# Edits to a minibinder against a MarR family regulator

The starting design is a helical, 91-residue minibinder set against a MarR family transcriptional regulator from Actinomycetes. Every structure and binding outcome described here is computed, not measured.

Target sequence: MGLPEGERLGLDIKRAEQVLMAAKGAALKPLDLTVAQYAALFALSGSPGISGAALARACLVTPQAMTAVLKTLEERGLVTRTAHPWHQKVLETRLTDEGAALLDRADERAVRIERRMSEALTPQERAALKDLLGRCVGALHDDRDGGEAGRGGVAGPDGGG

Starting binder: GGPISEEDIEGLRFFLRRALDAKLRGDPAFEKAYDYFEDLAYNLMPDGDDDDQLEVERVIKRVFDVEDNPEEVFNRILSELIDIINRVRLQ

Predicted structure:
């Protein structure tokens, strides 16, 4: 009749993601950081001056959600936002020294969570899983999304998703 | 707010031109130029919802597909983008 439960992947993917986010959230809580805030700090360390739109894409959140994250981080003195020389409505975001120091502590905690998950798998299984997940994502995109997949995505710790 | 200001239209024109030129040259600066263009477009419709943002994204991604007639691509992207943003701003 419909698709058998054994052939459905949605719940397995959702469960894995939710458990991962909960574990990272708990690990970051002593630093008063959300997973999204951590992901933003991490992405900024690799791409100083990145735009808000690009940062949202890297962290797998909406531009509106990223605006809220950046406002909070700026209020805490962890990032600075300056107008681009060519247009006032384009903001470039950079870590402060305090933001970089907090990121180092946060990353140590997040890596422990990643290591626990990674060590449940062999190196071959990790490579296969990454490939299989990439193929699933690709199958759900149309031709125009293919270009975005080549540009975007999470480049470091899985802070946003 | 009201329709896009002349200054903001010139900003869109400026960043689109830089992204398109960088794309055609294979210049690694393309990614940053594109990101600034996209950021400005979203910032010009702060009340836009997810569907509005996707509509903008669909239009500006055509920079990736440019092959022939780059001036036509430039003009079409800019015209369609301005129409979308103004529609959102004037709701």

Binder helix 2 forms the middle of the interface: D35 and E38 make salt bridges with target R57, while D39 hydrogen-bonds to the backbone of target G52 and A53. Helix 1 rests against the target loop bearing W86, H87 and K89, and helix 3 reaches target P63. Below, residues belong to the binder unless marked as the target's, and the parent is the best design so far.

## 1. E7N+Y36N

E7 grazes target H87 and Q88, while Y36 lies against target S51, H84 and V90 and hydrogen-bonds to target E92. Given these edits, the mutant is expected to roughly equal the parent in binding, and the parent stays.

N7 still brushes target H87, and N36 retains only target V90. The tyrosine's wider contacts therefore seem dispensable, unless the two edits offset each other.

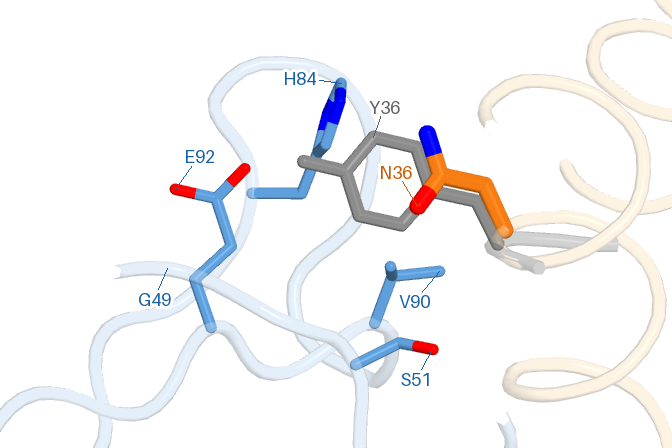
Y36N, with the old side chain gray, the new one orange, and target G49, S51, H84, V90 and E92 blue. In every panel, a dashed line is a polar contact in that particular model; the description keeps to bonds found in a majority of the models.

## 2. Y36N+D39E+Y42V+G48A

Y36 has the contacts just described, D39 meets target S51, G52 and A53, and Y42 covers target A53 and P63. G48, in a loop, has no lasting contact. The predicted binding call is an improvement, and this mutant becomes the parent.

E39 keeps the aspartate's contacts and adds target V90 and a hydrogen bond to the backbone of target L91. N36 touches target V90, V42 touches target P63, and A48 skims target Q64. Elsewhere, K32 gains a salt bridge with target E92, while F15 loses target W86 and L40 loses target V90. Glutamate's longer reach plausibly helps, though no edit is isolated.

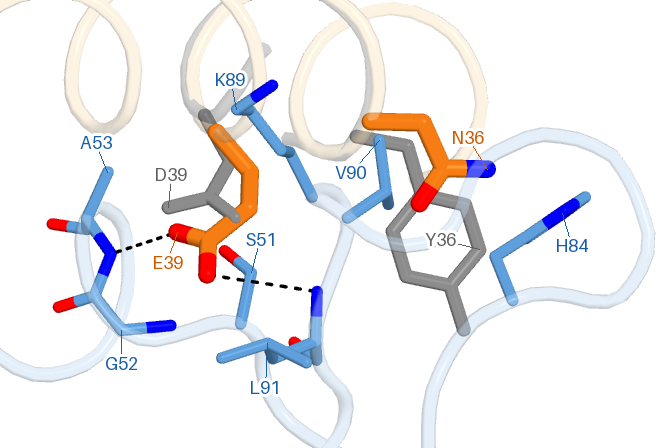
D39E and Y36N beside target S51, G52, A53, H84, V90 and L91.

## 3. N36Y+E39S+V42L+N43W

Along helix 2, N36 touches target V90, E39 bonds to the target backbone, V42 touches target P63, and N43 hydrogen-bonds to the backbone of target K89. In short, predicted binding is far worse, and the edits are dropped.

The mutant cannot be placed reliably on the target. Serine is probably too short to replace the glutamate, and tryptophan may crowd the target loop.

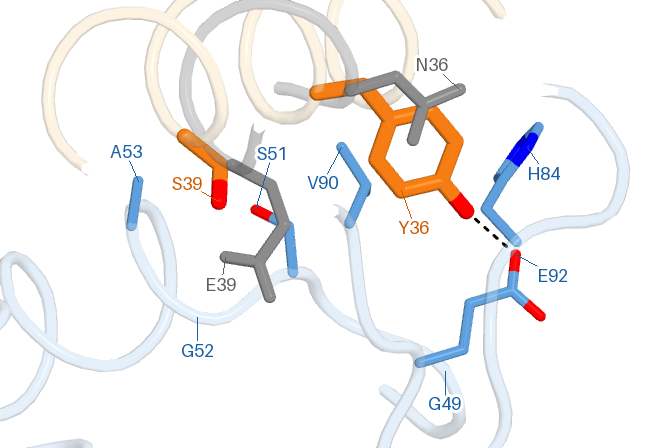
E39S and N36Y with target S51, G52, A53, H84, V90 and E92.

## 4. D52E+Q53Y

In helix 3, D52 makes no persistent contact and Q53 rests on target P63. The bottom line is improved predicted binding, so both edits carry forward.

E52 remains unengaged, and Y53 lies against target P63. Aromatic rings often stack well on proline, making Y53 the likelier contributor, although the pair is not separated.

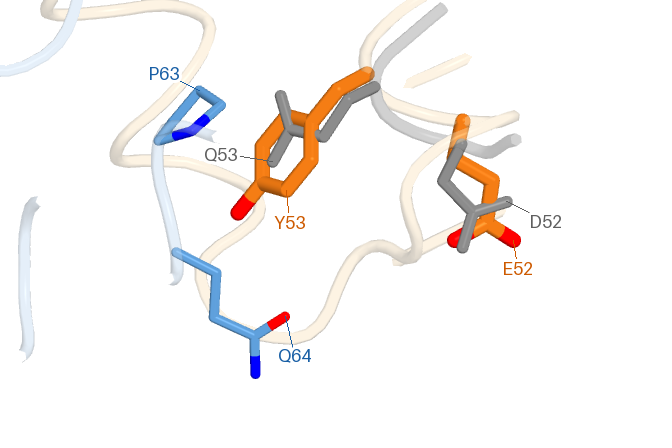
Q53Y and D52E with target P63 and Q64.

## 5. D35Q+N36Y+E39Y+N43W

D35 touches target A54 and pairs with target R57, N36 meets target V90, and E39 and N43 hydrogen-bond to the target backbone. Against the parent, modelled binding is far weaker, and the mutant is set aside.

No dependable binding arrangement emerges. Removing acidic groups while forcing large rings into a close polar contact is a plausible cause. Mutant 3 also carries N36Y and N43W and replaces E39, so these effects remain entangled.

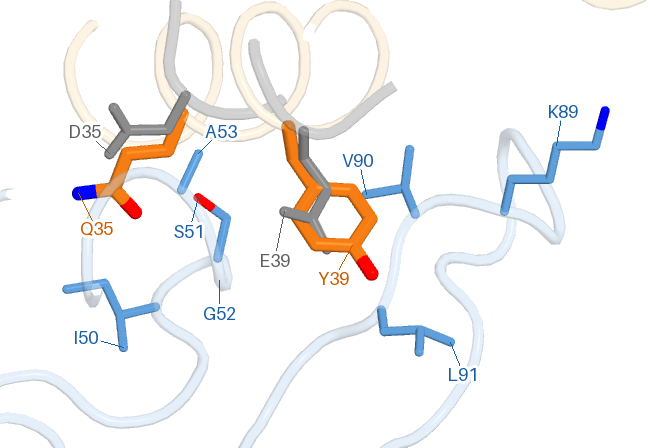
E39Y and D35Q with target S51, G52, A53, K89, V90 and L91.

## 6. E57F+I60L

Neither E57 nor I60, both in helix 3, consistently touches the target. Given these edits, the mutant is expected to surpass the parent in binding, and it takes the parent's place.

F57 joins Y53 on target P63, while L60 makes no steady contact. More nonpolar surface around the proline probably helps, though L60 could contribute through the binder's own packing.

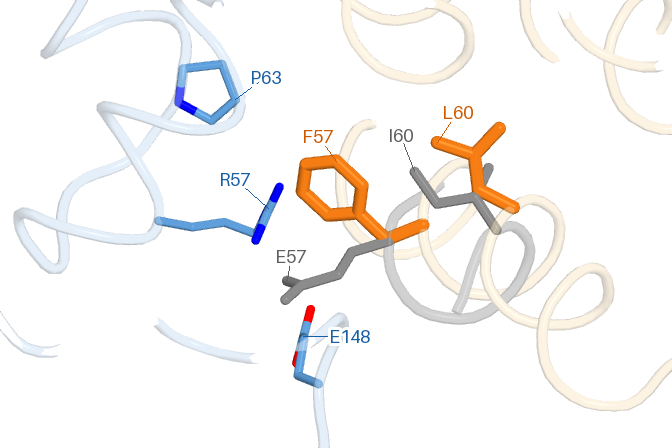
E57F and I60L with target R57, P63 and E148.

## 7. F14Q+D35E

F14 in helix 1 lies against target W86, and D35 forms a salt bridge with target R57. The computed call is greatly weakened binding, so the parent stands.

The mutant's placement is uncertain. Glutamine gives up aromatic packing against the tryptophan, and glutamate, despite keeping the charge, may position it poorly. Either could explain the loss.

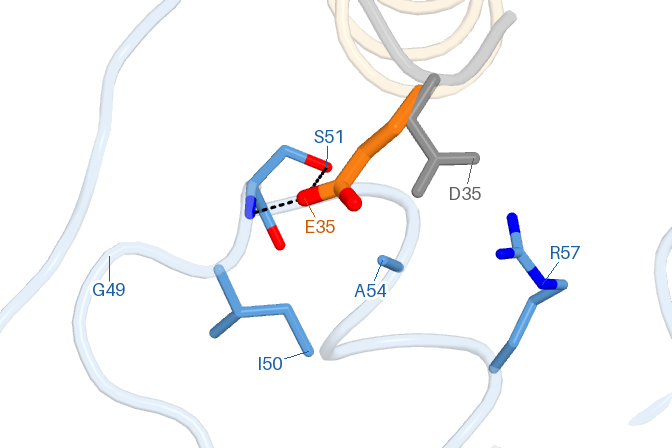
D35E with target G49, I50, S51, A54 and R57.

## 8. Y53W+F64E

Y53 rests on target P63, while F64, further along helix 3, has no stable target contact. Put briefly, the binding prediction is much worse, and neither edit is kept.

W53 still covers target P63, and E64 grazes target R151. However, E39 loses its bond to target L91, and V42 leaves target A53. The larger ring may displace helix 2, or a charge at position 64 may disturb the binder's hydrophobic packing.

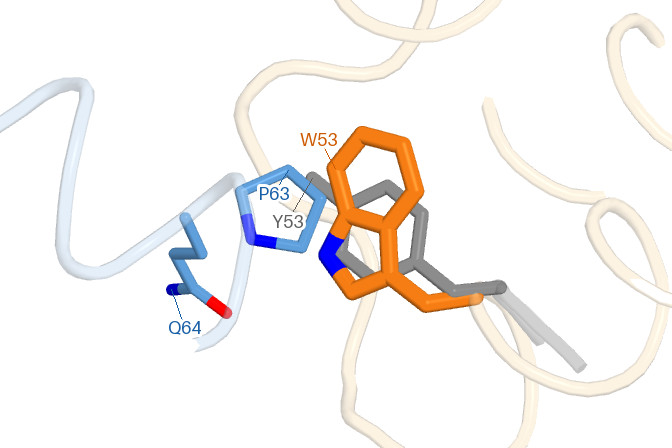
Y53W with target P63 and Q64.

## 9. F15S+L44I+P46E+K61A

F15 nestles against target H84, H87 and V90, and L44 leans on target K89. Loop residue P46 skims target Q64, and K61 has no steady contact in this parent. The bottom line is much poorer predicted binding, and the parent remains.

The binder shifts on the target. S15 touches target W86, I44 only brushes target K89, and E46 and A61 are unengaged. Serine probably cannot fill the space left by the phenyl ring, though the other edits may share responsibility.

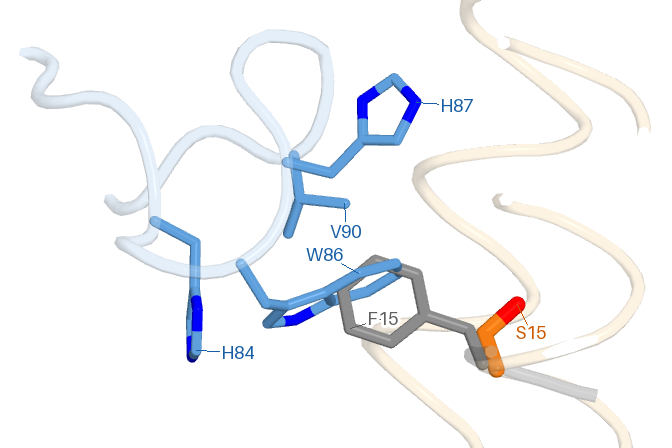
F15S with target H84, W86, H87 and V90.

## 10. D8N+N43A+Y53H+F57L

D8 in helix 1 hydrogen-bonds to target H87 and forms a salt bridge with target K89, whose backbone bonds to N43. Y53 and F57 cover target P63. Compared with the parent, expected binding is far weaker, and the edits are discarded.

No reliable complex is predicted. Losing the charge at 8, the amide at 43 and some packing surface near the proline likely loosens all three helices' hold together.

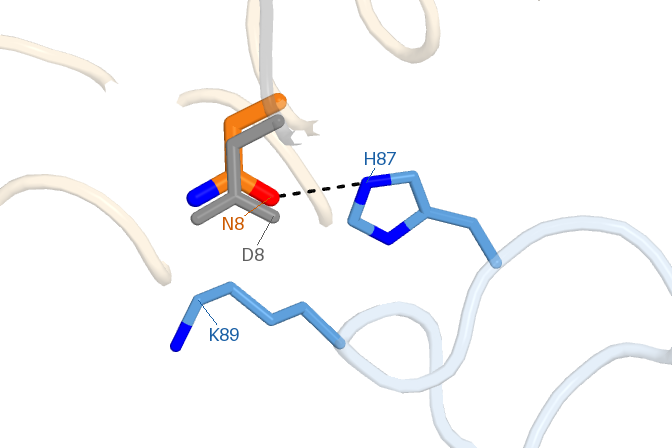
D8N with target H87 and K89.

## 11. G11T+E38W

G11 in helix 1 lightly touches target H87, while E38 lies on target A53 and pairs with target R57. Given these edits, the mutant is expected to fall far short of the parent in binding and is not retained.

Its position on the target is unresolved. Tryptophan cannot form the salt bridge, and threonine may crowd the histidine where glycine leaves room.

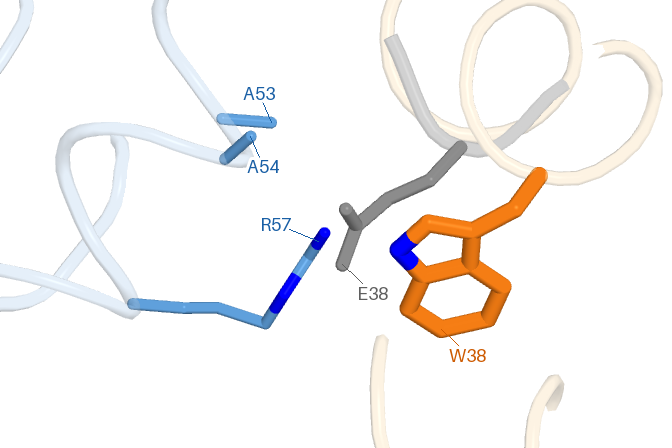
E38W with target A53, A54 and R57.

## 12. E7M+F15H+L40I+F64V

E7 brushes target H87, F15 meets target H84, H87 and V90, and L40 in helix 2 touches target H87 and K89. F64 has no lasting target contact. The predicted call is sharply weakened binding, leaving the parent in place.

There is no trustworthy placement from which to read new contacts. Polar histidine and β-branched isoleucine may fit poorly around target H87, and valine at 64 may loosen the binder's fold.

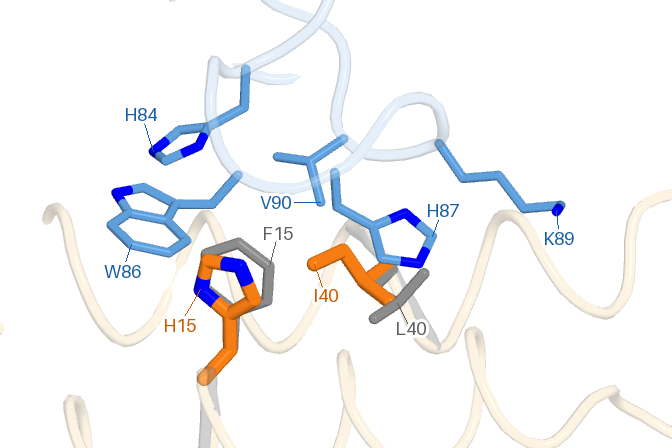
F15H and L40I, laid onto the parent's pose, with target H84, W86, H87, K89 and V90.

## 13. E38L+A48I

E38 contacts target A53 and R57, and loop residue A48 grazes target Q64. Summed up, modelled binding is far worse, and the parent is kept.

The mutant finds no well-defined position. Like mutant 11, it removes an acid facing target R57, which suggests that the charge matters, although the bulkier I48 may also interfere.

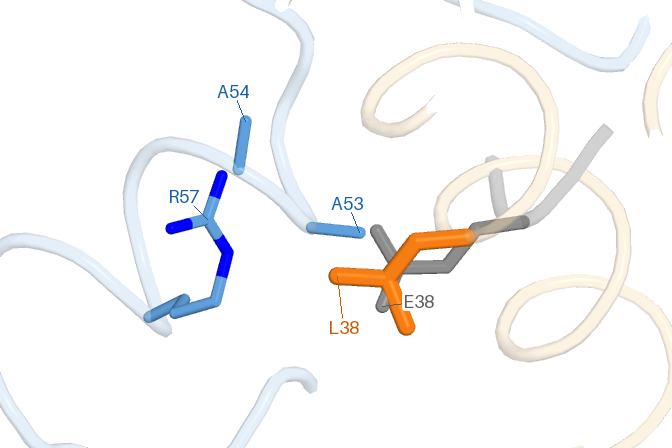
E38L with target A53, A54 and R57.

## 14. E38Q+V42E+L44V+F57Y

E38 pairs with target R57, V42 touches target A53 and P63, L44 meets target K89, and F57 rests on target P63. The bottom line is far poorer computed binding, so nothing carries forward.

Placement is again unreliable. Glutamine preserves the size of E38 but not its charge, and E42 brings a charge to a nonpolar patch. Both are plausible costs, but neither is isolated.

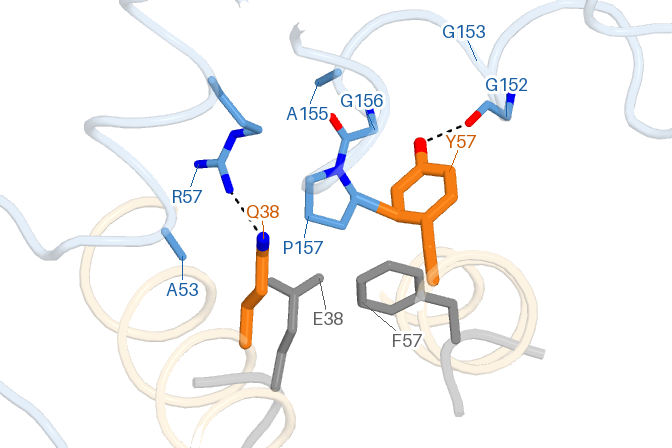
E38Q and F57Y with target A53, R57, G152, G153, A155, G156 and P157.

## 15. N43T+L44V+A48E+Y53H

N43 bonds to the backbone of target K89, and L44 leans on the same lysine. A48 skims target Q64, and Y53 covers target P63. Against the parent, predicted binding is much weaker, and the parent stays.

T43 touches target K89 without the hydrogen bond, V44 scarcely reaches it, and E48 and H53 have no steady contact. N36 gains a hydrogen bond to target H84, but E39 loses target L91 and V42 loses target A53. These scattered losses probably add up.

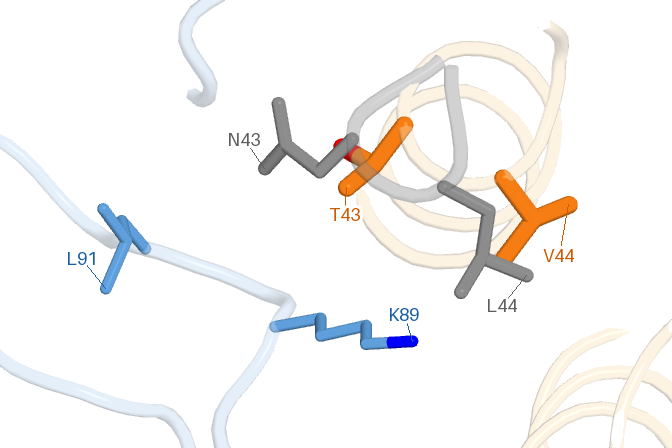
N43T and L44V with target K89 and L91.

## The best design and what the target favors

Mutant 6 is the best overall, carrying Y36N+D39E+Y42V+G48A+D52E+Q53Y+E57F+I60L. It is predicted to bind far better than the starting design, with moderate confidence in its interface.

Final binder: GGPISEEDIEGLRFFLRRALDAKLRGDPAFEKAYDNFEELAVNLMPDADDDEYLEVFRVLKRVFDVEDNPEEVFNRILSELIDIINRVRLQ

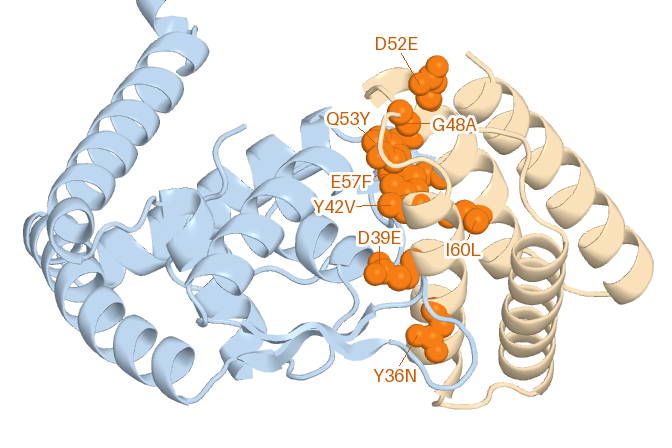
The final complex, with the target pale blue, the binder pale orange, and side chains that differ from the start as orange spheres.

The predictions favor a polar, largely acidic centre on helix 2. Glutamate at 39 reaches the backbone of target G52, A53 and L91, aspartate at 35 and glutamate at 38 pair with target R57, and asparagine at 43 bonds to the backbone of target K89. Aspartate at 8 complements that lysine's charge.

On either side, they favor hydrophobic packing: F14, F15, L40 and L44 against the target loop from H84 to V90, and V42, Y53 and F57 around target P63.

Because the edits come in groups, individual preferences remain inferences. The predictions argue against removing the acids at 8, 35, 38 and 39, crowding the centre of helix 2 with large rings, or making 14, 15 or 42 polar. They also suggest caution in replacing F64, even though it makes no steady contact with the target.